# Designing a minibinder against a DUF1758 domain-containing protein

The target is a DUF1758 domain-containing protein from the nematode Heterorhabditis bacteriophora, possibly just one domain of it. Its binding site combines strands, loops and a short helical stretch.

Target sequence: MVCLPCRRVKKPAATINVWFIVNKGSNYSFLAKETIEALIGKNDPFPNALRVAMQDPGSKIECHISPSDGNFADANVLVMQTLRILKVSIDVD

Starting binder, 94 residues: SLPPSVSRRDIAAARRYLRRRGVPLLRLRLPGGRVQYALAVPDSISVAEVARITRDFLARSPSAAFRRQARRRELSDLEFLRAFVEFLAEAERQ

The binder's first strand pairs with target S89 and D91, its second runs along target V22 to K24, and its fourth helix lies against target M1 and W19. All structures here are computer models, and all outcomes are predictions rather than measurements.

## Trial 1: I45E

Would you expect I45E to destabilise the complex?

Result: Yes, it is predicted to be less stable.

The binder's loop residue I45 only grazes target N71 and F72. Glutamate adds a backbone hydrogen bond to N71, but binder P24 and V41 lose contacts with target K24. The new negative charge may unsettle this loop, so isoleucine stays.

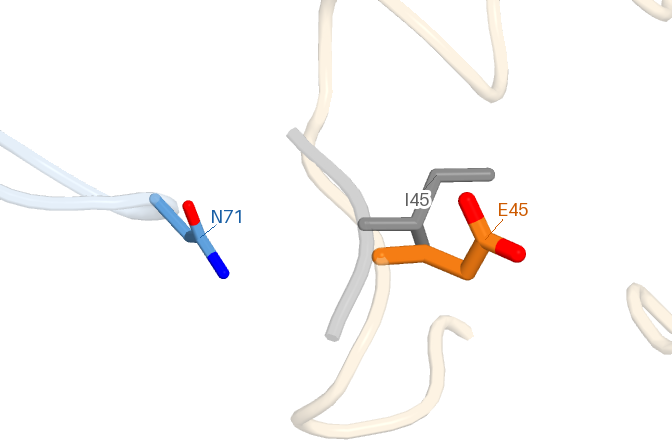
I45E near target N71, with the old side chain in gray, the new one in orange and the target in blue. Here and below, any dashes link polar atoms that lie close in one sampled model; a bond that most other predictions lack is treated as absent in the text.

## Trial 2: I45V

Is I45V better, worse or the same as the running best?

Result: Predicted binding is about the same.

Valine, also branched and nonpolar, brushes target N71 and F72 just as lightly. Elsewhere, binder R15 gains a salt bridge to target D93 without evident benefit. The mutation is not kept.

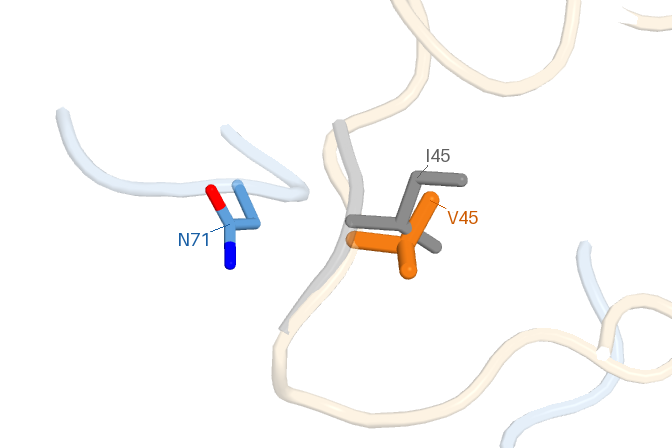
I45V beside target N71.

## Trial 3: L28S

Does L28S favour binding or disfavour it?

Result: It strongly disfavours predicted binding.

L28, on the binder's first strand, sits in a hydrophobic patch formed by target V2, L83, V88 and I90. With serine, the binder cannot be placed reliably. A small polar side chain probably leaves this patch unfilled, and leucine stays.

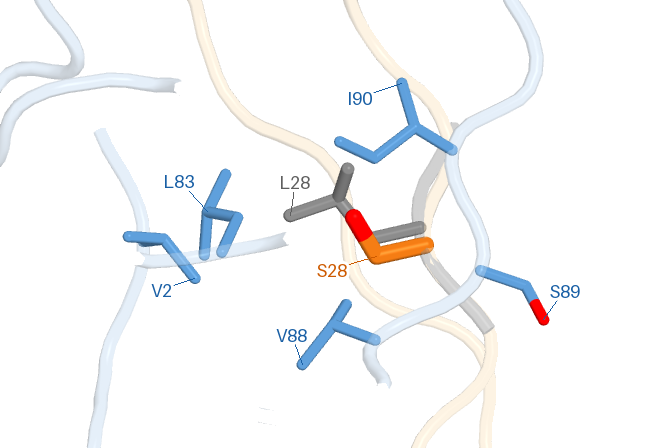
L28S with target V2, L83, V88, S89 and I90.

## Trial 4: R82K

Does R82K improve binding?

Result: No, modelled binding is essentially unchanged.

In the binder's fourth helix, either side chain rests against target W19, suggesting that both long, positive residues suit the indole ring. Binder L28 loses touch with target L83 at no apparent cost. The running best keeps arginine.

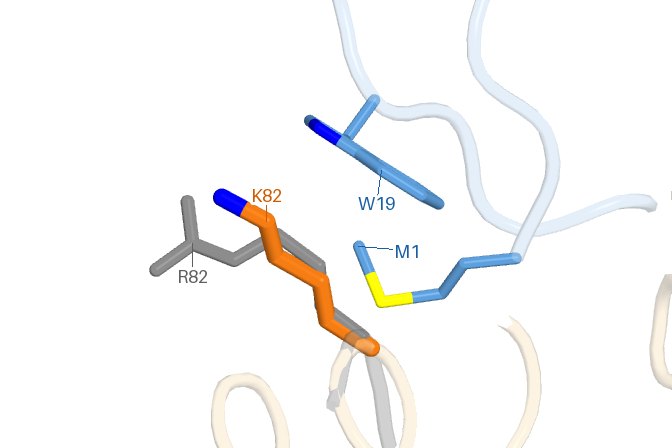
R82K with target M1 and W19.

## Trial 5: V41F

Would you expect V41F to destabilise the complex?

Result: No, predicted stability stays about the same.

V41, on the binder's second strand, lies against target I21 and F72 while its backbone pairs with V22 and K24. Phenylalanine preserves these contacts, though a backbone hydrogen bond to target N23 disappears. Gains and losses elsewhere seem to cancel. The larger ring is tolerated but not adopted.

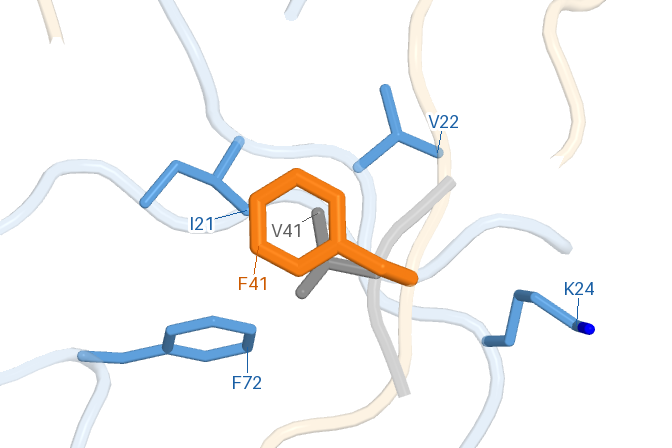
V41F with target I21, V22, K24 and F72.

## Trial 6: V41D

How does V41D compare with the running best?

Result: Its predicted binding is worse.

No dependable bound arrangement emerges. Valine and phenylalanine both offer target I21 and F72 a nonpolar surface, whereas aspartate would probably bury a charge there. It is also a poor strand former. Valine stays.

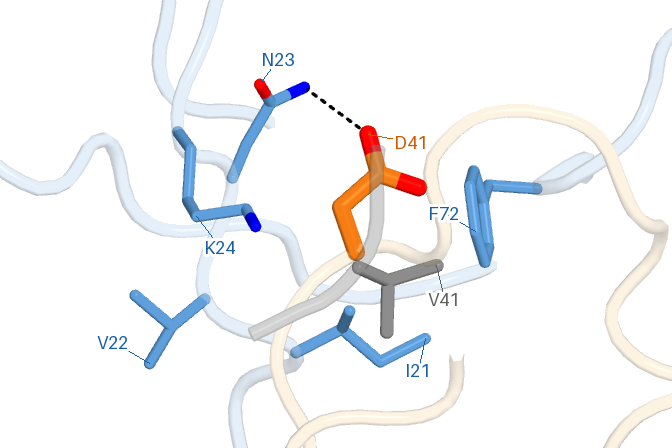
V41D with target I21, V22, N23, K24 and F72.

## Trial 7: R16H

Does R16H favour binding or disfavour it?

Result: Neither, according to the prediction.

Neither arginine nor histidine at this position in the binder's first helix makes lasting contact with the target, which likely explains the indifference. The mutation is set aside.

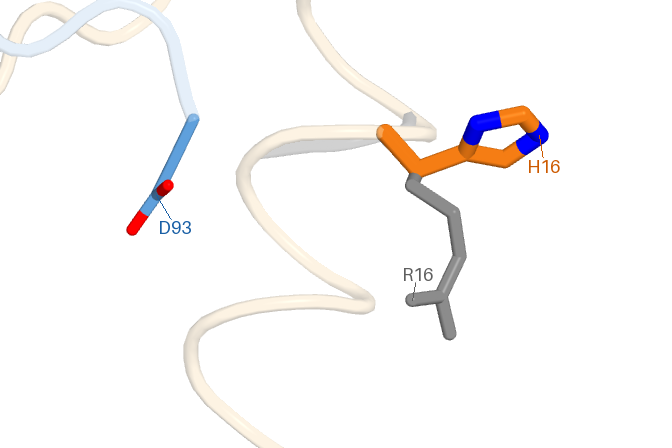
R16H with target D93.

## Trial 8: D43F

Is D43F an improvement?

Result: No, computed binding is about level.

The binder's loop residue D43 hydrogen-bonds to target N23. Phenylalanine trades that bond for packing against target N23, S26, F30, F72 and V77, keeping the backbone bond to N71. However, binder P24, A40 and V41 lose contacts with target K24, which may offset the gain. Aspartate stays.

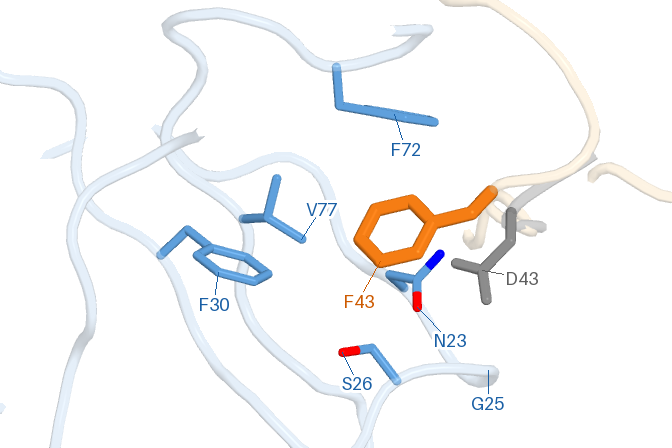
D43F with target N23, G25, S26, F30, F72 and V77.

## Trial 9: P24D

Would you expect P24D to destabilise the complex?

Result: No, the complex is predicted to be more stable.

P24, on the binder's first strand, leans on target K24. Aspartate keeps that contact and adds a salt bridge to the lysine, a plausible source of the gain. Binder R29 also gains a salt bridge to target D91, and binder L39 pairs with the backbone of target V22, although some other contacts lapse. P24D becomes the running best.

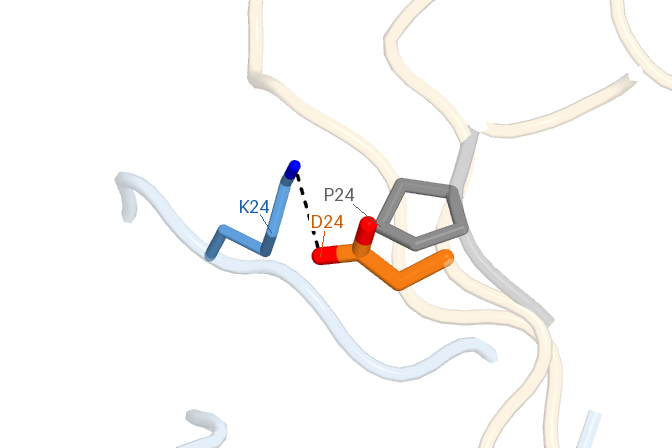
P24D beside target K24.

## Trial 10: D43Y

Is D43Y better, worse or the same as the running best?

Result: Worse, in the prediction.

Tyrosine lies against target N23 and F72, but gives up aspartate's hydrogen bond to N23 and its contact with G25. Binder P42 also loses target K24. This ring may pack too little to repay those losses. Phenylalanine was tested before P24D, so the hydroxyl alone cannot be blamed. Aspartate stays.

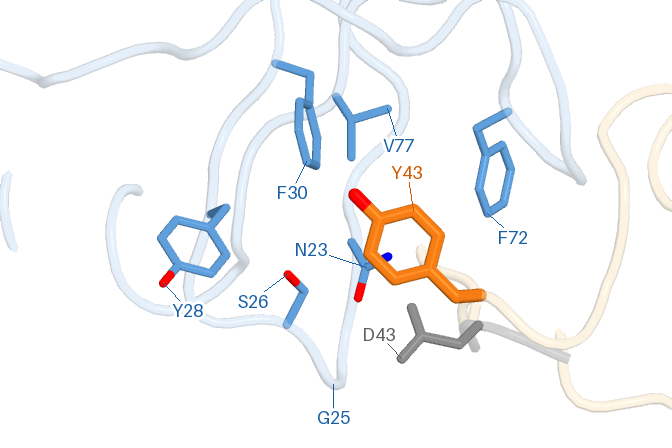
D43Y with target N23, G25, S26, Y28, F30, F72 and V77.

## Trial 11: L30M

Does L30M favour binding or disfavour it?

Result: It favours predicted binding.

Both side chains, on the binder's first strand, touch target V88. With methionine, binder L28 regains target L83 and binder P31 reaches target K87, while binder L26 loses target M80. The flexible side chain may help the strand settle, though the contacts do not establish this. The running best is now P24D/L30M.

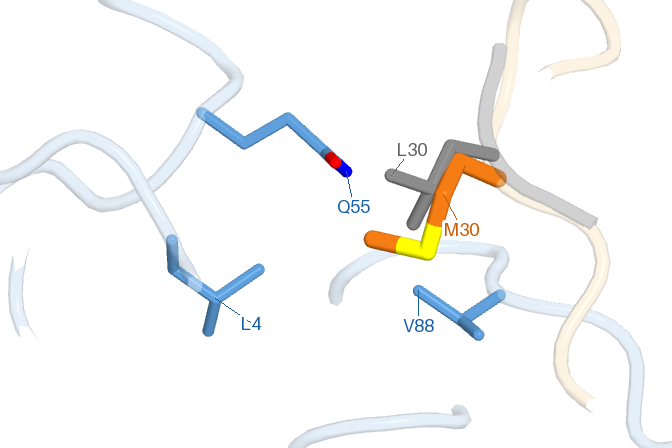
L30M with target L4, Q55 and V88.

## Trial 12: V85T

Does V85T improve binding?

Result: Yes, an improvement is predicted.

V85, in the binder's fourth helix, nestles against target M1 and W19. Similarly sized threonine exchanges this packing for a hydrogen bond to the backbone of M1. Binder Y37 also pairs with that backbone, and binder L26 and V41 recover target M80 and I21, respectively. The hydroxyl probably helps secure the target's N-terminus. The running best becomes P24D/L30M/V85T.

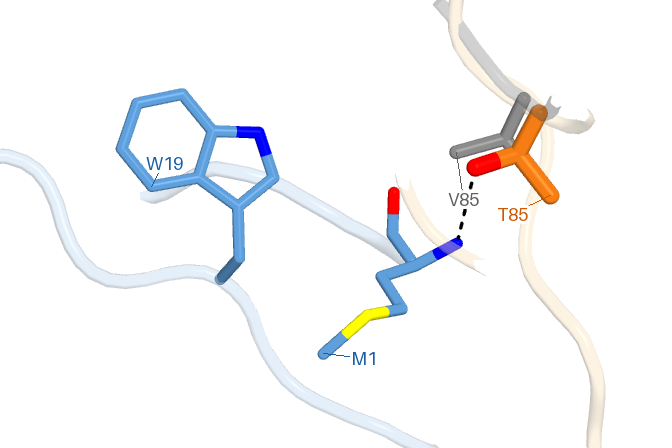
V85T with target M1 and W19.

## Trial 13: I45R

Would you expect I45R to destabilise the complex?

Result: No, modelled stability hardly moves.

Like isoleucine, arginine only skims target N71 and F72. This loop position thus accepts a positive charge, hinting that glutamate's penalty comes from its negative charge rather than polarity in general. The mutation is not carried forward.

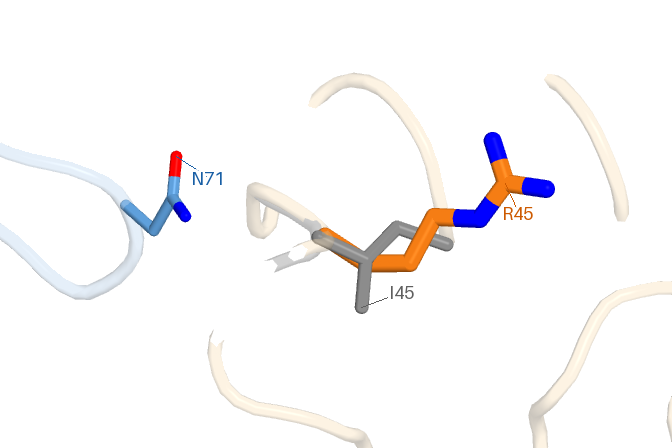
I45R near target N71.

## Trial 14: L78E

How does L78E compare with the running best?

Result: It is predicted to bind less well.

L78, in the binder's fourth helix, covers target I21 and A75. Glutamate loses that packing and makes only glancing contact with target M1, D74 and A75. Binder Y37 also loses its pairing with M1. An acid probably suits neither the nonpolar surface nor the neighbouring D74, so leucine stays.

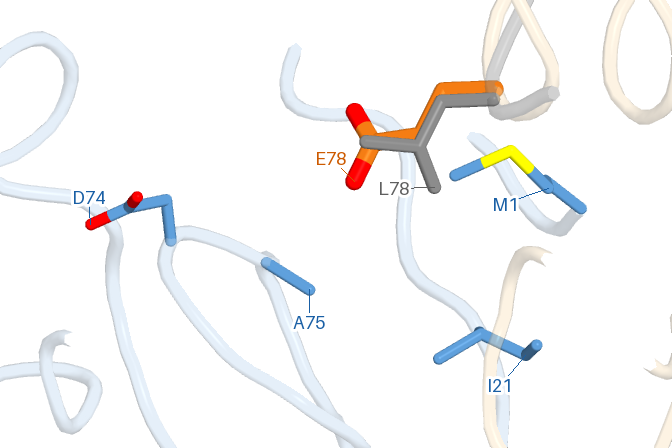
L78E with target M1, I21, D74 and A75.

## Trial 15: L28F

Does L28F favour binding or disfavour it?

Result: The prediction disfavours it.

Phenylalanine still reaches target V2, L83 and I90 but loses V88, and binder V41 slips off target I21. Taken with serine's result, this suggests the patch needs leucine's shape as well as its hydrophobicity. Leucine stays.

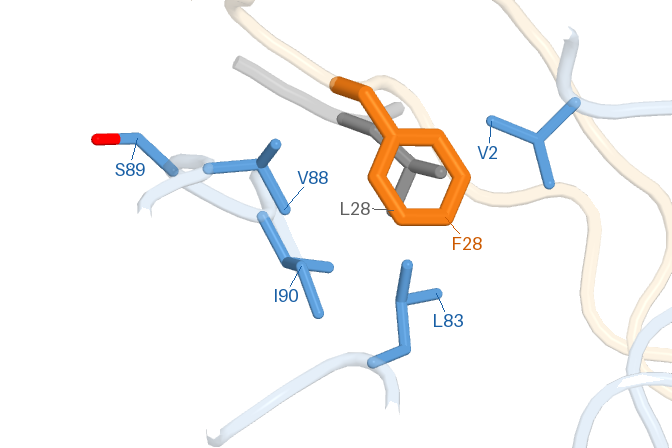
L28F with target V2, L83, V88, S89 and I90.

## Trial 16: Q36K

Is Q36K an improvement?

Result: No, predicted binding weakens.

Q36, on the binder's second strand, rests on target C3 and hydrogen-bonds to its backbone. Lysine keeps the bond but packs against target V2 instead. Binder L28 loses target I90, and binder Y37 loses its pairing with target M1. The longer, charged side chain may disturb the strands' seating, so glutamine stays.

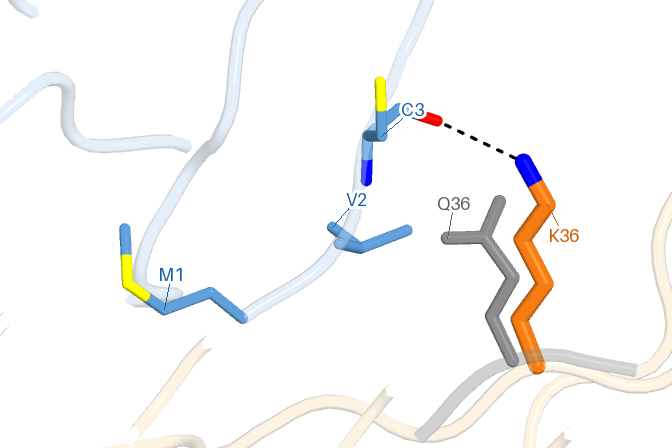
Q36K with target M1, V2 and C3.

## The best design

P24D/L30M/V85T is the best design overall. It is predicted to bind far better than the starting binder, and its interface is modelled with confidence.

Final sequence: SLPPSVSRRDIAAARRYLRRRGVDLLRLRMPGGRVQYALAVPDSISVAEVARITRDFLARSPSAAFRRQARRRELSDLEFLRAFTEFLAEAERQ

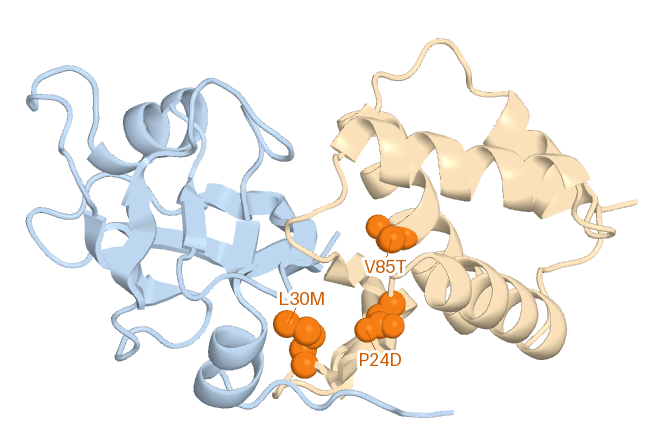
The final complex, with the target in pale blue, the binder in pale orange and the side chains changed from the start as orange spheres.

## What this target wants from a binder

The predictions favour two binder strands that pair with the target's backbone, supported by well-fitted nonpolar side chains. These are leucine at binder position 28 for target V2, L83, V88 and I90, methionine at 30 for V88, and valine or phenylalanine at 41 for I21 and F72. From the fourth helix, leucine at 78 covers target I21 and A75.

The favoured polar residues each have a partner on the target: aspartate at binder position 24 for K24, threonine at 85 for the M1 backbone, glutamine at 36 for C3, and aspartate at 43 for N23.

Binder positions 16, 45 and 82 allow some substitution with little predicted effect. The models argue against acidic residues at 41, 45 and 78, serine or phenylalanine at 28, tyrosine at 43 and lysine at 36.